# Mutations in an antibody Fv modelled against the yippee-like protein At5g53940

The starting design is an antibody Fv with no reliably predicted position on its target, protein yippee-like At5g53940 from Arabidopsis thaliana. All structures and binding effects described here are computed, and none has been measured.

Target: MGRIFTVELEGRSYRCRFCRTHLALPDDLVSRSFHCRRGKAYLFNRSVNISMGPLEERLMLSGMHTVADIFCCCCGQNVGWKYESAHEKAQKYKEGKFVLERGRIVDEIDLSTEVYIDTHGSTSDTEDS

Starting design: VH: EVQLVQSGAEVKKPGASVKVSCKASGYDFTNHLHHWVRQAPGQGLEWIGYIFPKKDLKTYRRKFQGRVTMTADTSTSTVYMELSSLRSEDTAVYYCARGDKGDLAFDYWGQGTLVTVSS VL: DVQVTQSPSSLSASVGDRVTITCRSSQSNQDDDGYYYLSWYLHKPGKAPQLLIYETKTRASGVPDRFSGSGSGTDFTLTISSLQPEDFATYYCQQDLNFVLTFGQGTKVEIK

This is the structural model for those sequences.
Amino acid sequence: MGRIFTVELEGRSYRCRFCRTHLALPDDLVSRSFHCRRGKAYLFNRSVNISMGPLEERLMLSGMHTVADIFCCCCGQNVGWKYESAHEKAQKYKEGKFVLERGRIVDEIDLSTEVYIDTHGSTSDTEDS
Amino acid sequence: EVQLVQSGAEVKKPGASVKVSCKASGYDFTNHLHHWVRQAPGQGLEWIGYIFPKKDLKTYRRKFQGRVTMTADTSTSTVYMELSSLRSEDTAVYYCARGDKGDLAFDYWGQGTLVTVSS
Amino acid sequence: DVQVTQSPSSLSASVGDRVTITCRSSQSNQDDDGYYYLSWYLHKPGKAPQLLIYETKTRASGVPDRFSGSGSGTDFTLTISSLQPEDFATYYCQQDLNFVLTFGQGTKVEIK
């Protein structure tokens, strides 16, 4: 079986809630004002360590768009979508950008008070000896 | 057919440990979260944490920090939960459950394992 | 600690009745930071819980259409449009609150 190829982001990052794979940097955050069916979502200029689903036309709160769902490349969980095109001129600024659902991502600081993550079993990022 | 089969009932004394197994079949075991949930007598359901076997990633509710350990054996498609330093309050039915596609709902559950902690 | 409160704690009903159960988050937040990852389960003594509804309103496979879910923010509802003999059970909602998967205390539906 081949290795999982992931990009390591420097500094604090937004990560997949389920497997902690790096997904986006705070510096790439465009807007916290997005919403999806499941709650709040964040728009980013760039996202890494994702795979893309098929392109679909989707009627969204701001009109018709062509989008693809995006998935964490490690665990396969849906984490949001990418805008491929927007039908309305006013919405074209979204094209090429990524939405990550707030409930599908974490900042590691947000988890320190409610859950404990055991990282000693992870093998993907820490072997240097 | 998706199936989760748990080990049998256990009787333990305070201070001991218990290890409950959950054998999965009928799906790709490594690509799902496996949750543990318990129900004490006369109480509701309480989430304990999960393991993601593919990355061997474990997340535990802080209430159980230091006492719970989850492991997975991919060769047998089995997850384990070990709870140590048992107290009488740990008497409960322990369930394993598979995360749905969103992994925030539990679509298949094991039959449950009664753990009784008594002096 | 986060809590999820169901109402009522118990009820008595007859076959054919319309039953409504509510689920409310203990986290009161005006900014709608709640996630719409709410699920409903049916639980009978001696059996494992059974998923009924996920993502607030989506019925799980094989669940009859008399079960429906709705709601947003901190307030959610399970409705059984016409109660059947097999529906007498305890119902739990489950939310993701601050990354802790939290169950309500349960609502016992008993035969009248």
């Amino acid at each position: 079986m081949g290795r999982i190829f992931t990009v390591e982001l420097e500094g604090r990052s937004y990560r997949c809630r389920f497997c902690r794979t790096h997904l986006a940097l705070p510096d790439d955050l465009v807007s916290r004002s997005f919403h999806c069916r499941r709650g709040k979502a964040y728009l980013f200029n760039r996202s890494v360590n994702i795979s893309m689903g098929p392109l679909e036309e989707r009627l969204m709160l701001s009109g018709m768009h062509t989008v693809a769902d995006i998935f964490c490349c490690c665990c396969g969980q849906n984490v949001g979508w990418k805008y491929e095109s927007a039908h309305e001129k006013a919405q074209k600024y979204k094209e090429g950008k990524f939405v990550l659902e707030r409930g599908r991502i974490v900042d590691e600081i947000d988890l320190s008070t409610e859950v404990y993550i055991d990282t000693h079993g992870s093998t993907s990022d820490t072997e240097d000896s | 057919e998706v199936q989760l089969v748990q080990s049998g009932a256990e009787v333990k004394k305070p201070g001991a440990s218990v290890k409950v197994s959950c054998k999965a079949s009928g799906y790709d075991f490594t690509n799902h979260l496996h949750h543990w949930v318990r129900q004490a007598p006369g109480q509701g359901l309480e989430w304990i944490g999960y393991i993601f076997p593919k990355k061997d990633l474990k997340t535990y509710r802080r209430k159980f920090q230091g006492r719970v350990t989850m492991t997975a054996d991919t060769s047998t498609s089995t997850v384990y939960m070990e709870l140590s330093s048992l107290r009488s309050e740990d008497t409960a039915v322990y369930y394993c459950a598979r995360g749905d596609k969103g992994d925030l709902a539990f679509d298949y559950w094991g039959q449950g394992t009664l753990v009784t902690v008594s002096s | 600690d986060v809590q999820v409160t169901q109402s009522p704690s118990s009820l008595s009903a007859s076959v054919g009745d319309r039953v409504t159960i509510t689920c409310r988050s203990s986290q009161s937040n005006q900014d709608d930071d709640g996630y719409y990852y709410l699920s409903w389960y049916l639980h009978k003594p001696g059996k494992a819980p059974q998923l009924l509804i996920y993502e607030t309103k989506t019925r799980a496979s094989g669940v009859p259409d008399r079960f429906s879910g709705s709601g947003s923010g901190t307030d959610f509802t399970l409705t059984i449009s016409s109660l059947q003999p097999e529906d007498f059970a305890t119902y739990y909602c489950q939310q993701d609150l601050n990354f802790v998967l939290t169950f309500g205390q349960g609502t016992k539906v008993e035969i009248k």

Binder residues are marked HC (heavy chain) or LC (light chain), and unmarked residues belong to the target. Numbering is sequential along each chain. Each trial is compared with its parent, the best design so far.

## 1. HC K55L and HC G102Y

With HC K55L in CDR-H2 and HC G102Y in CDR-H3, the design ranks lower than the start, which remains the parent. Neither design settles into a dependable pose, so contacts cannot explain the difference.

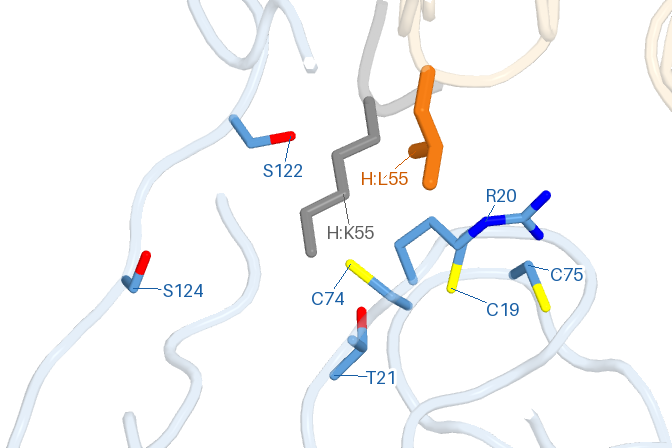
HC K55L is shown with target C19, C74 and C75, with the old side chain gray, the new one orange and the target's residues blue. In every panel, a dashed line is a polar contact in that particular model; the discussion ignores those that don't recur across predictions.

## 2. HC G102Y and LC F99P

Pairing HC G102Y with LC F99P in CDR-L3 ranks higher, and both are kept. A defined pose emerges, in which the HC Y102 backbone hydrogen-bonds to R104 and LC P99 rests against V115. Removing a glycine and adding a proline both restrict the backbone and may steady the loops, although neither mutation is tested alone.

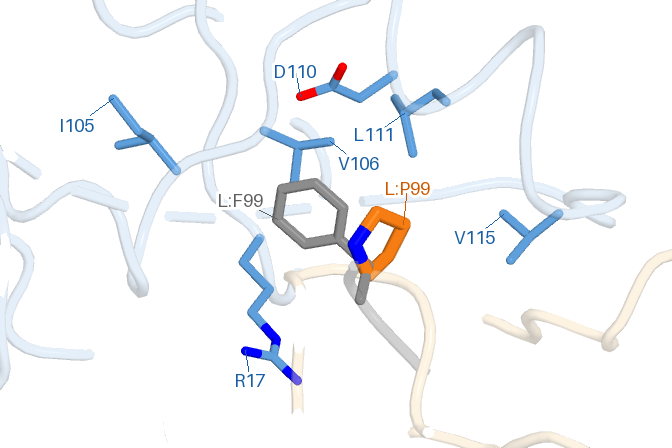
LC F99P is shown with target R17, V106 and V115.

## 3. HC F52A, HC G99A and LC D33F

The combination of HC F52A, HC G99A and LC D33F ranks higher and becomes the parent. In CDR-L1, an aspartate that grazed K40 gives way to a phenylalanine lying against R102, a plausible fit because arginine offers a flat surface to aromatic rings. HC A52 only brushes C19 and C75, where the larger ring had packed against C75, and HC A99 just reaches Q77.

The pose shifts, bringing HC L33 onto Q77 and HC K54 onto C73 and C74, while HC T59 loses its hydrogen bond to R20. The benefit may come from this reseating as a whole.

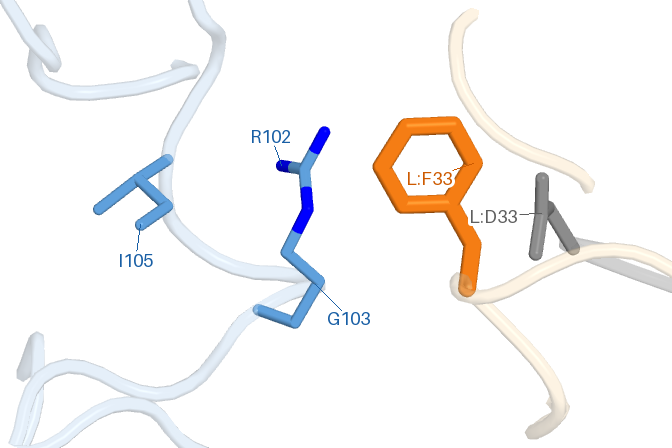
LC D33F is shown with target R102, G103 and I105, with the old binder laid onto the new pose.

## 4. HC N31G, HC K101R and LC Y35F

HC N31G, HC K101R and LC Y35F leave the ranking about level, and the parent stays. HC R101 retains the lysine's contacts and adds packing and a hydrogen bond at the G76 backbone. However, HC G31 only skims G76, and LC F35 loses the tyrosine's hold on R38, G39 and G103. The salt bridge from LC E55 to R38 also goes, so gains and losses may cancel.

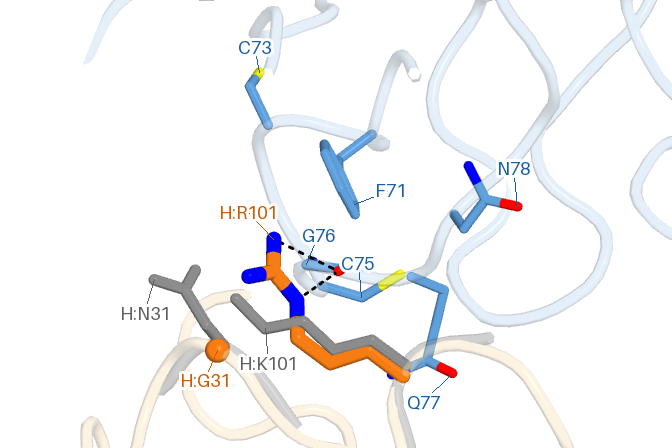
HC K101R and HC N31G are shown with target F71, G76 and N78.

## 5. HC D56G, HC K101R and LC L97Y

Joined by HC D56G and LC L97Y, HC K101R gives a design that ranks higher, and all three carry forward. The arginine again packs against G76 and hydrogen-bonds to its backbone, keeping the F71 and N78 contacts but not the bond to R104. Neither HC G56 nor LC Y97 touches the target consistently. Arginine's broad, hydrogen-donating tip is the most visible explanation, but its share is not isolated.

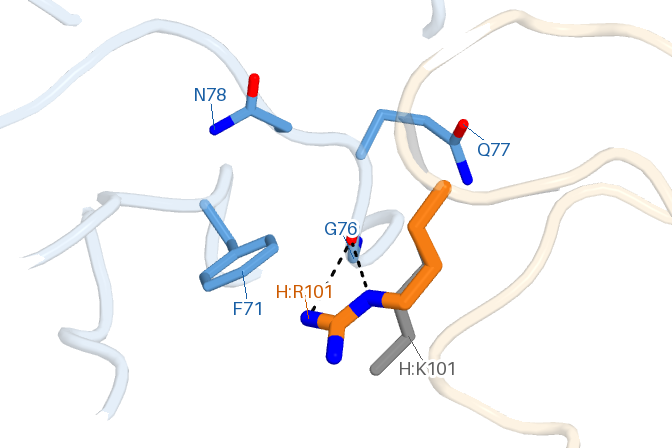
HC K101R is shown with target F71, G76, Q77 and N78.

## 6. HC A52W and LC D96E

The design with HC A52W and LC D96E ranks far lower and is dropped. It can no longer be placed reliably. In the parent, HC A52 lies beside C75 and LC D96 forms a salt bridge with R17. Tryptophan may crowd the first site, or the longer glutamate may misplace the charge at the second.

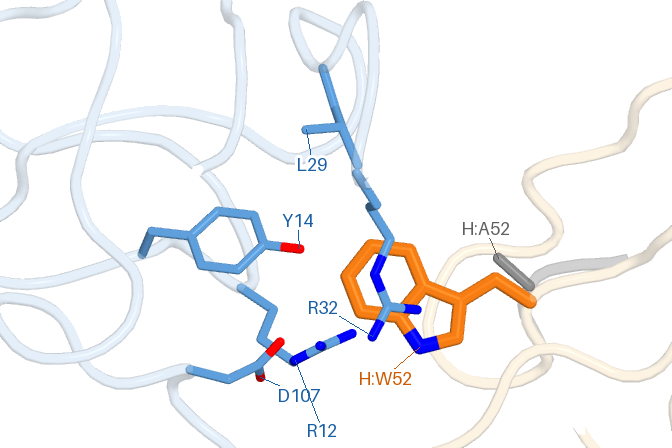
HC A52W is shown with target R12, Y14 and L29, with the old binder laid onto the new pose.

## 7. HC K55W, HC R101I and LC P99Y

HC K55W, HC R101I and LC P99Y together rank far lower and are discarded. The pose becomes uncertain after three contacting residues change at once: HC K55 on C74, HC R101 on F71 and G76, and LC P99 on V115. Isoleucine cannot supply arginine's side-chain hydrogen bond, but either new aromatic could also be responsible.

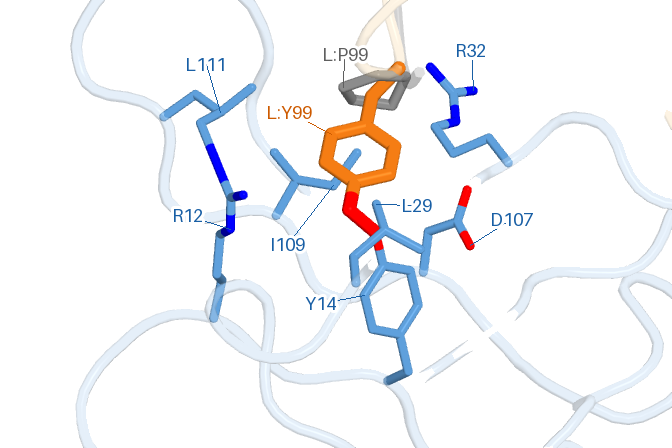
LC P99Y is shown with target D107, I109 and L111, with the old binder laid onto the new pose.

## 8. HC D28N, HC R101T and LC K57S

Introducing HC D28N, HC R101T and LC K57S lowers the ranking, so the parent stands. HC T101 keeps the backbone bond to N78 and makes one to R104, but loses F71 and G76. The other two positions make no lasting contact before or after, suggesting that threonine's short reach is the cost.

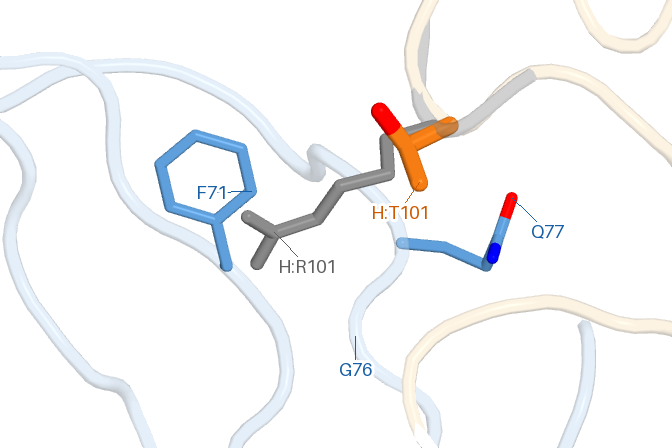
HC R101T is shown with target F71, G76 and Q77.

## 9. HC K58N and HC T59F

The CDR-H2 mutations HC K58N and HC T59F rank higher and enter the parent. HC N58 gives up a salt bridge and backbone bond with D118, while HC F59 packs against R20 in place of the threonine's contact with V115. Farther away, LC F33 gains packing on K40, and LC Y35 reaches C36 and the K40 backbone. Another ring against an arginine and a closer CDR-L1 fit appear to outweigh the lost charge pair.

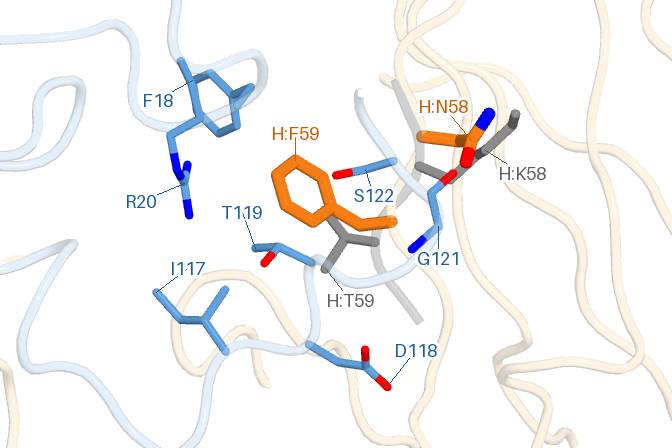
HC T59F and HC K58N are shown with target R20, D118 and G121.

## 10. HC F59T and HC D103T

The reversion HC F59T, made alongside HC D103T, ranks lower and is not kept. HC T59 loses the R20 contact, whereas HC T103 stays at the fringe of R38 and R104, as the aspartate did. The pose moves, giving LC Y35 new hydrogen bonds but separating LC F33 from K40. This supports a role for the HC F59 ring without isolating it.

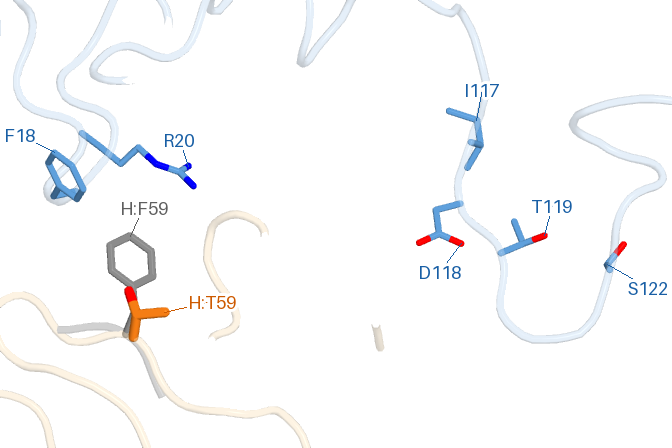
HC F59T is shown with target F18, R20 and D118.

## 11. HC K54R and LC Y35F

HC K54R with LC Y35F ranks lower, leaving the parent in place. HC R54 reproduces the lysine's contacts with I4, C73 and C74. By contrast, LC F35 retains only R38 from the tyrosine's broad footprint, losing the hydrogen bonds to the K40 and R102 backbones as the pose shifts. The hydroxyl probably holds the ring in place, consistent with the contacts lost in trial 4.

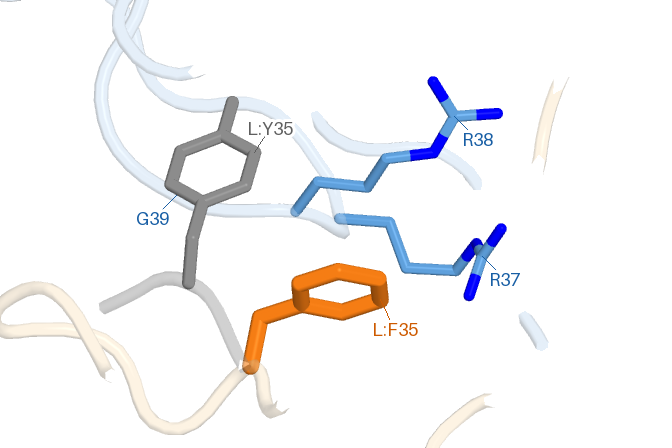
LC Y35F is shown with target R37, R38 and G39, with the old binder laid onto the new pose.

## 12. HC K54R, HC N58K and LC Y36L

A variant carrying HC K54R, HC N58K and LC Y36L ranks lower and is set aside. HC K58 recovers the D118 salt bridge, HC R54 matches the old contacts, and LC position 36 remains off the interface. The binder shifts, however, and LC F33 leaves K40 and R102. Together with trial 9, this suggests that engaging D118 may compete with the CDR-L1 fit.

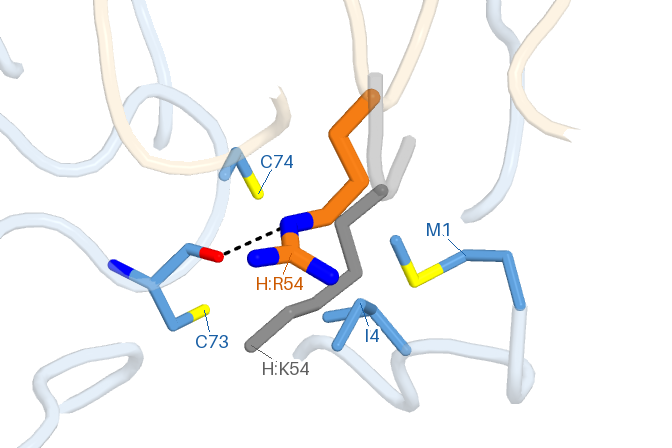
HC K54R is shown with target I4, C73 and C74.

## 13. HC R101L, HC D103Y and LC F33D

After HC R101L, HC D103Y and LC F33D, the design ranks lower and the parent is retained. HC L101 loses the F71 packing and the hydrogen bond to G76. HC Y103 gains a hydrogen bond to R37, and LC D33 forms a salt bridge with R102 but lets go of K40. LC Y35 also sheds contacts in the shifted pose, and the new polar interactions apparently do not compensate.

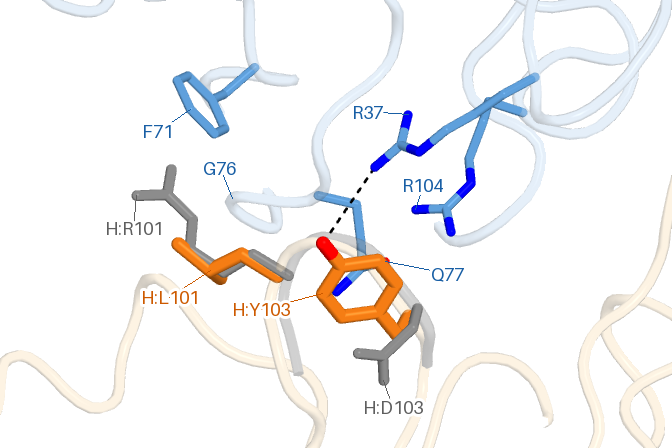
HC R101L and HC D103Y are shown with target R37, F71 and G76.

## 14. HC A99G, LC F33N and LC Y35E

The set HC A99G, LC F33N and LC Y35E ranks far lower and is rejected. LC N33 keeps the backbone bond with K40 but none of the ring's packing, LC E35 merely grazes R37 and R38, and HC G99 loses a marginal contact with Q77. Although this patch is basic, negative charge seems a poor substitute for aromatic packing.

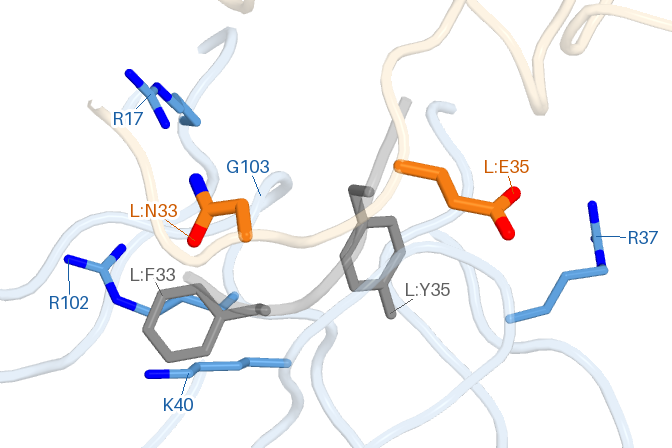
LC Y35E and LC F33N are shown with target R37, K40 and R102, with the old binder laid onto the new pose.

## 15. HC N58Q, LC D32R and LC Y35S

With HC N58Q, LC D32R and LC Y35S, the design ranks far lower, and none is kept. No trustworthy pose remains. The first two positions made only glancing contacts in the parent, so removal of the LC Y35 ring is a likely cause. An arginine near K40 could add repulsion.

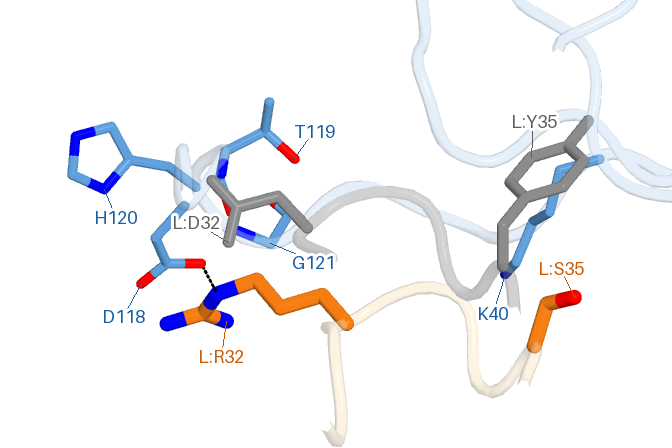
LC Y35S and LC D32R are shown with target K40, D118 and H120, with the old binder laid onto the new pose.

## 16. HC L57N and LC D96Q

HC L57N and LC D96Q rank about even with the parent and are not adopted. HC N57 preserves the leucine's contact with C19 and adds packing and a hydrogen bond at T119. Neutral LC Q96 loses the R17 salt bridge, and a shift in pose takes LC F33 off K40 and R102. New CDR-H2 contacts may offset these losses.

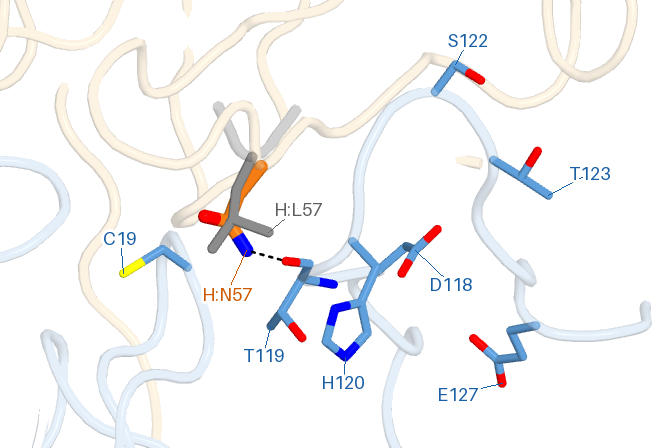
HC L57N is shown with target C19, D118 and T119.

## The resulting design and what the predictions favor

The best design comes from trial 9. It ranks far higher than the start and has a confidently predicted interface. Its HC carries F52A, D56G, K58N, T59F, G99A, K101R and G102Y, and its LC carries D33F, L97Y and F99P.

Final design: VH: EVQLVQSGAEVKKPGASVKVSCKASGYDFTNHLHHWVRQAPGQGLEWIGYIAPKKGLNFYRRKFQGRVTMTADTSTSTVYMELSSLRSEDTAVYYCARADRYDLAFDYWGQGTLVTVSS VL: DVQVTQSPSSLSASVGDRVTITCRSSQSNQDDFGYYYLSWYLHKPGKAPQLLIYETKTRASGVPDRFSGSGSGTDFTLTISSLQPEDFATYYCQQDYNPVLTFGQGTKVEIK

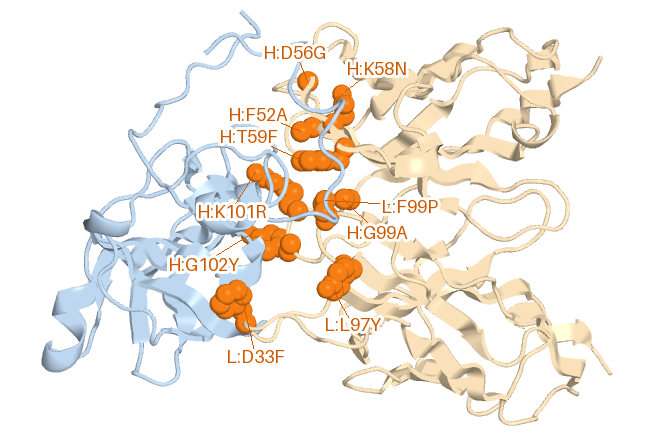
The whole complex is shown with the target pale blue, the binder pale orange and the side chains that differ from the start as orange spheres.

The predictions favor aromatic side chains against this target's basic surface. LC Y35 spans the C36, R38–K40 and E101–G103 patch and appears to need both ring and hydroxyl. LC F33 covers K40 and R102, and HC F59 meets R20. Acidic residues support them, with LC E55 pairing with R37 and R38, and LC D96 with R17, although that last bridge can be traded for other contacts.

In CDR-H3, the favored residues are a long, hydrogen-donating HC R101 at F71 and G76, and an aromatic HC Y102 that packs against F71 and N78 and hydrogen-bonds to D69. In CDR-H2, a small HC A52 fits beside C75, while HC K54 and HC K55 lie along C74.

Because mutations come in groups, these preferences remain inferences. On that basis, the predictions argue against great bulk at HC position 52, shorter side chains at HC position 101, and giving up the CDR-L1 aromatic contacts in exchange for a salt bridge.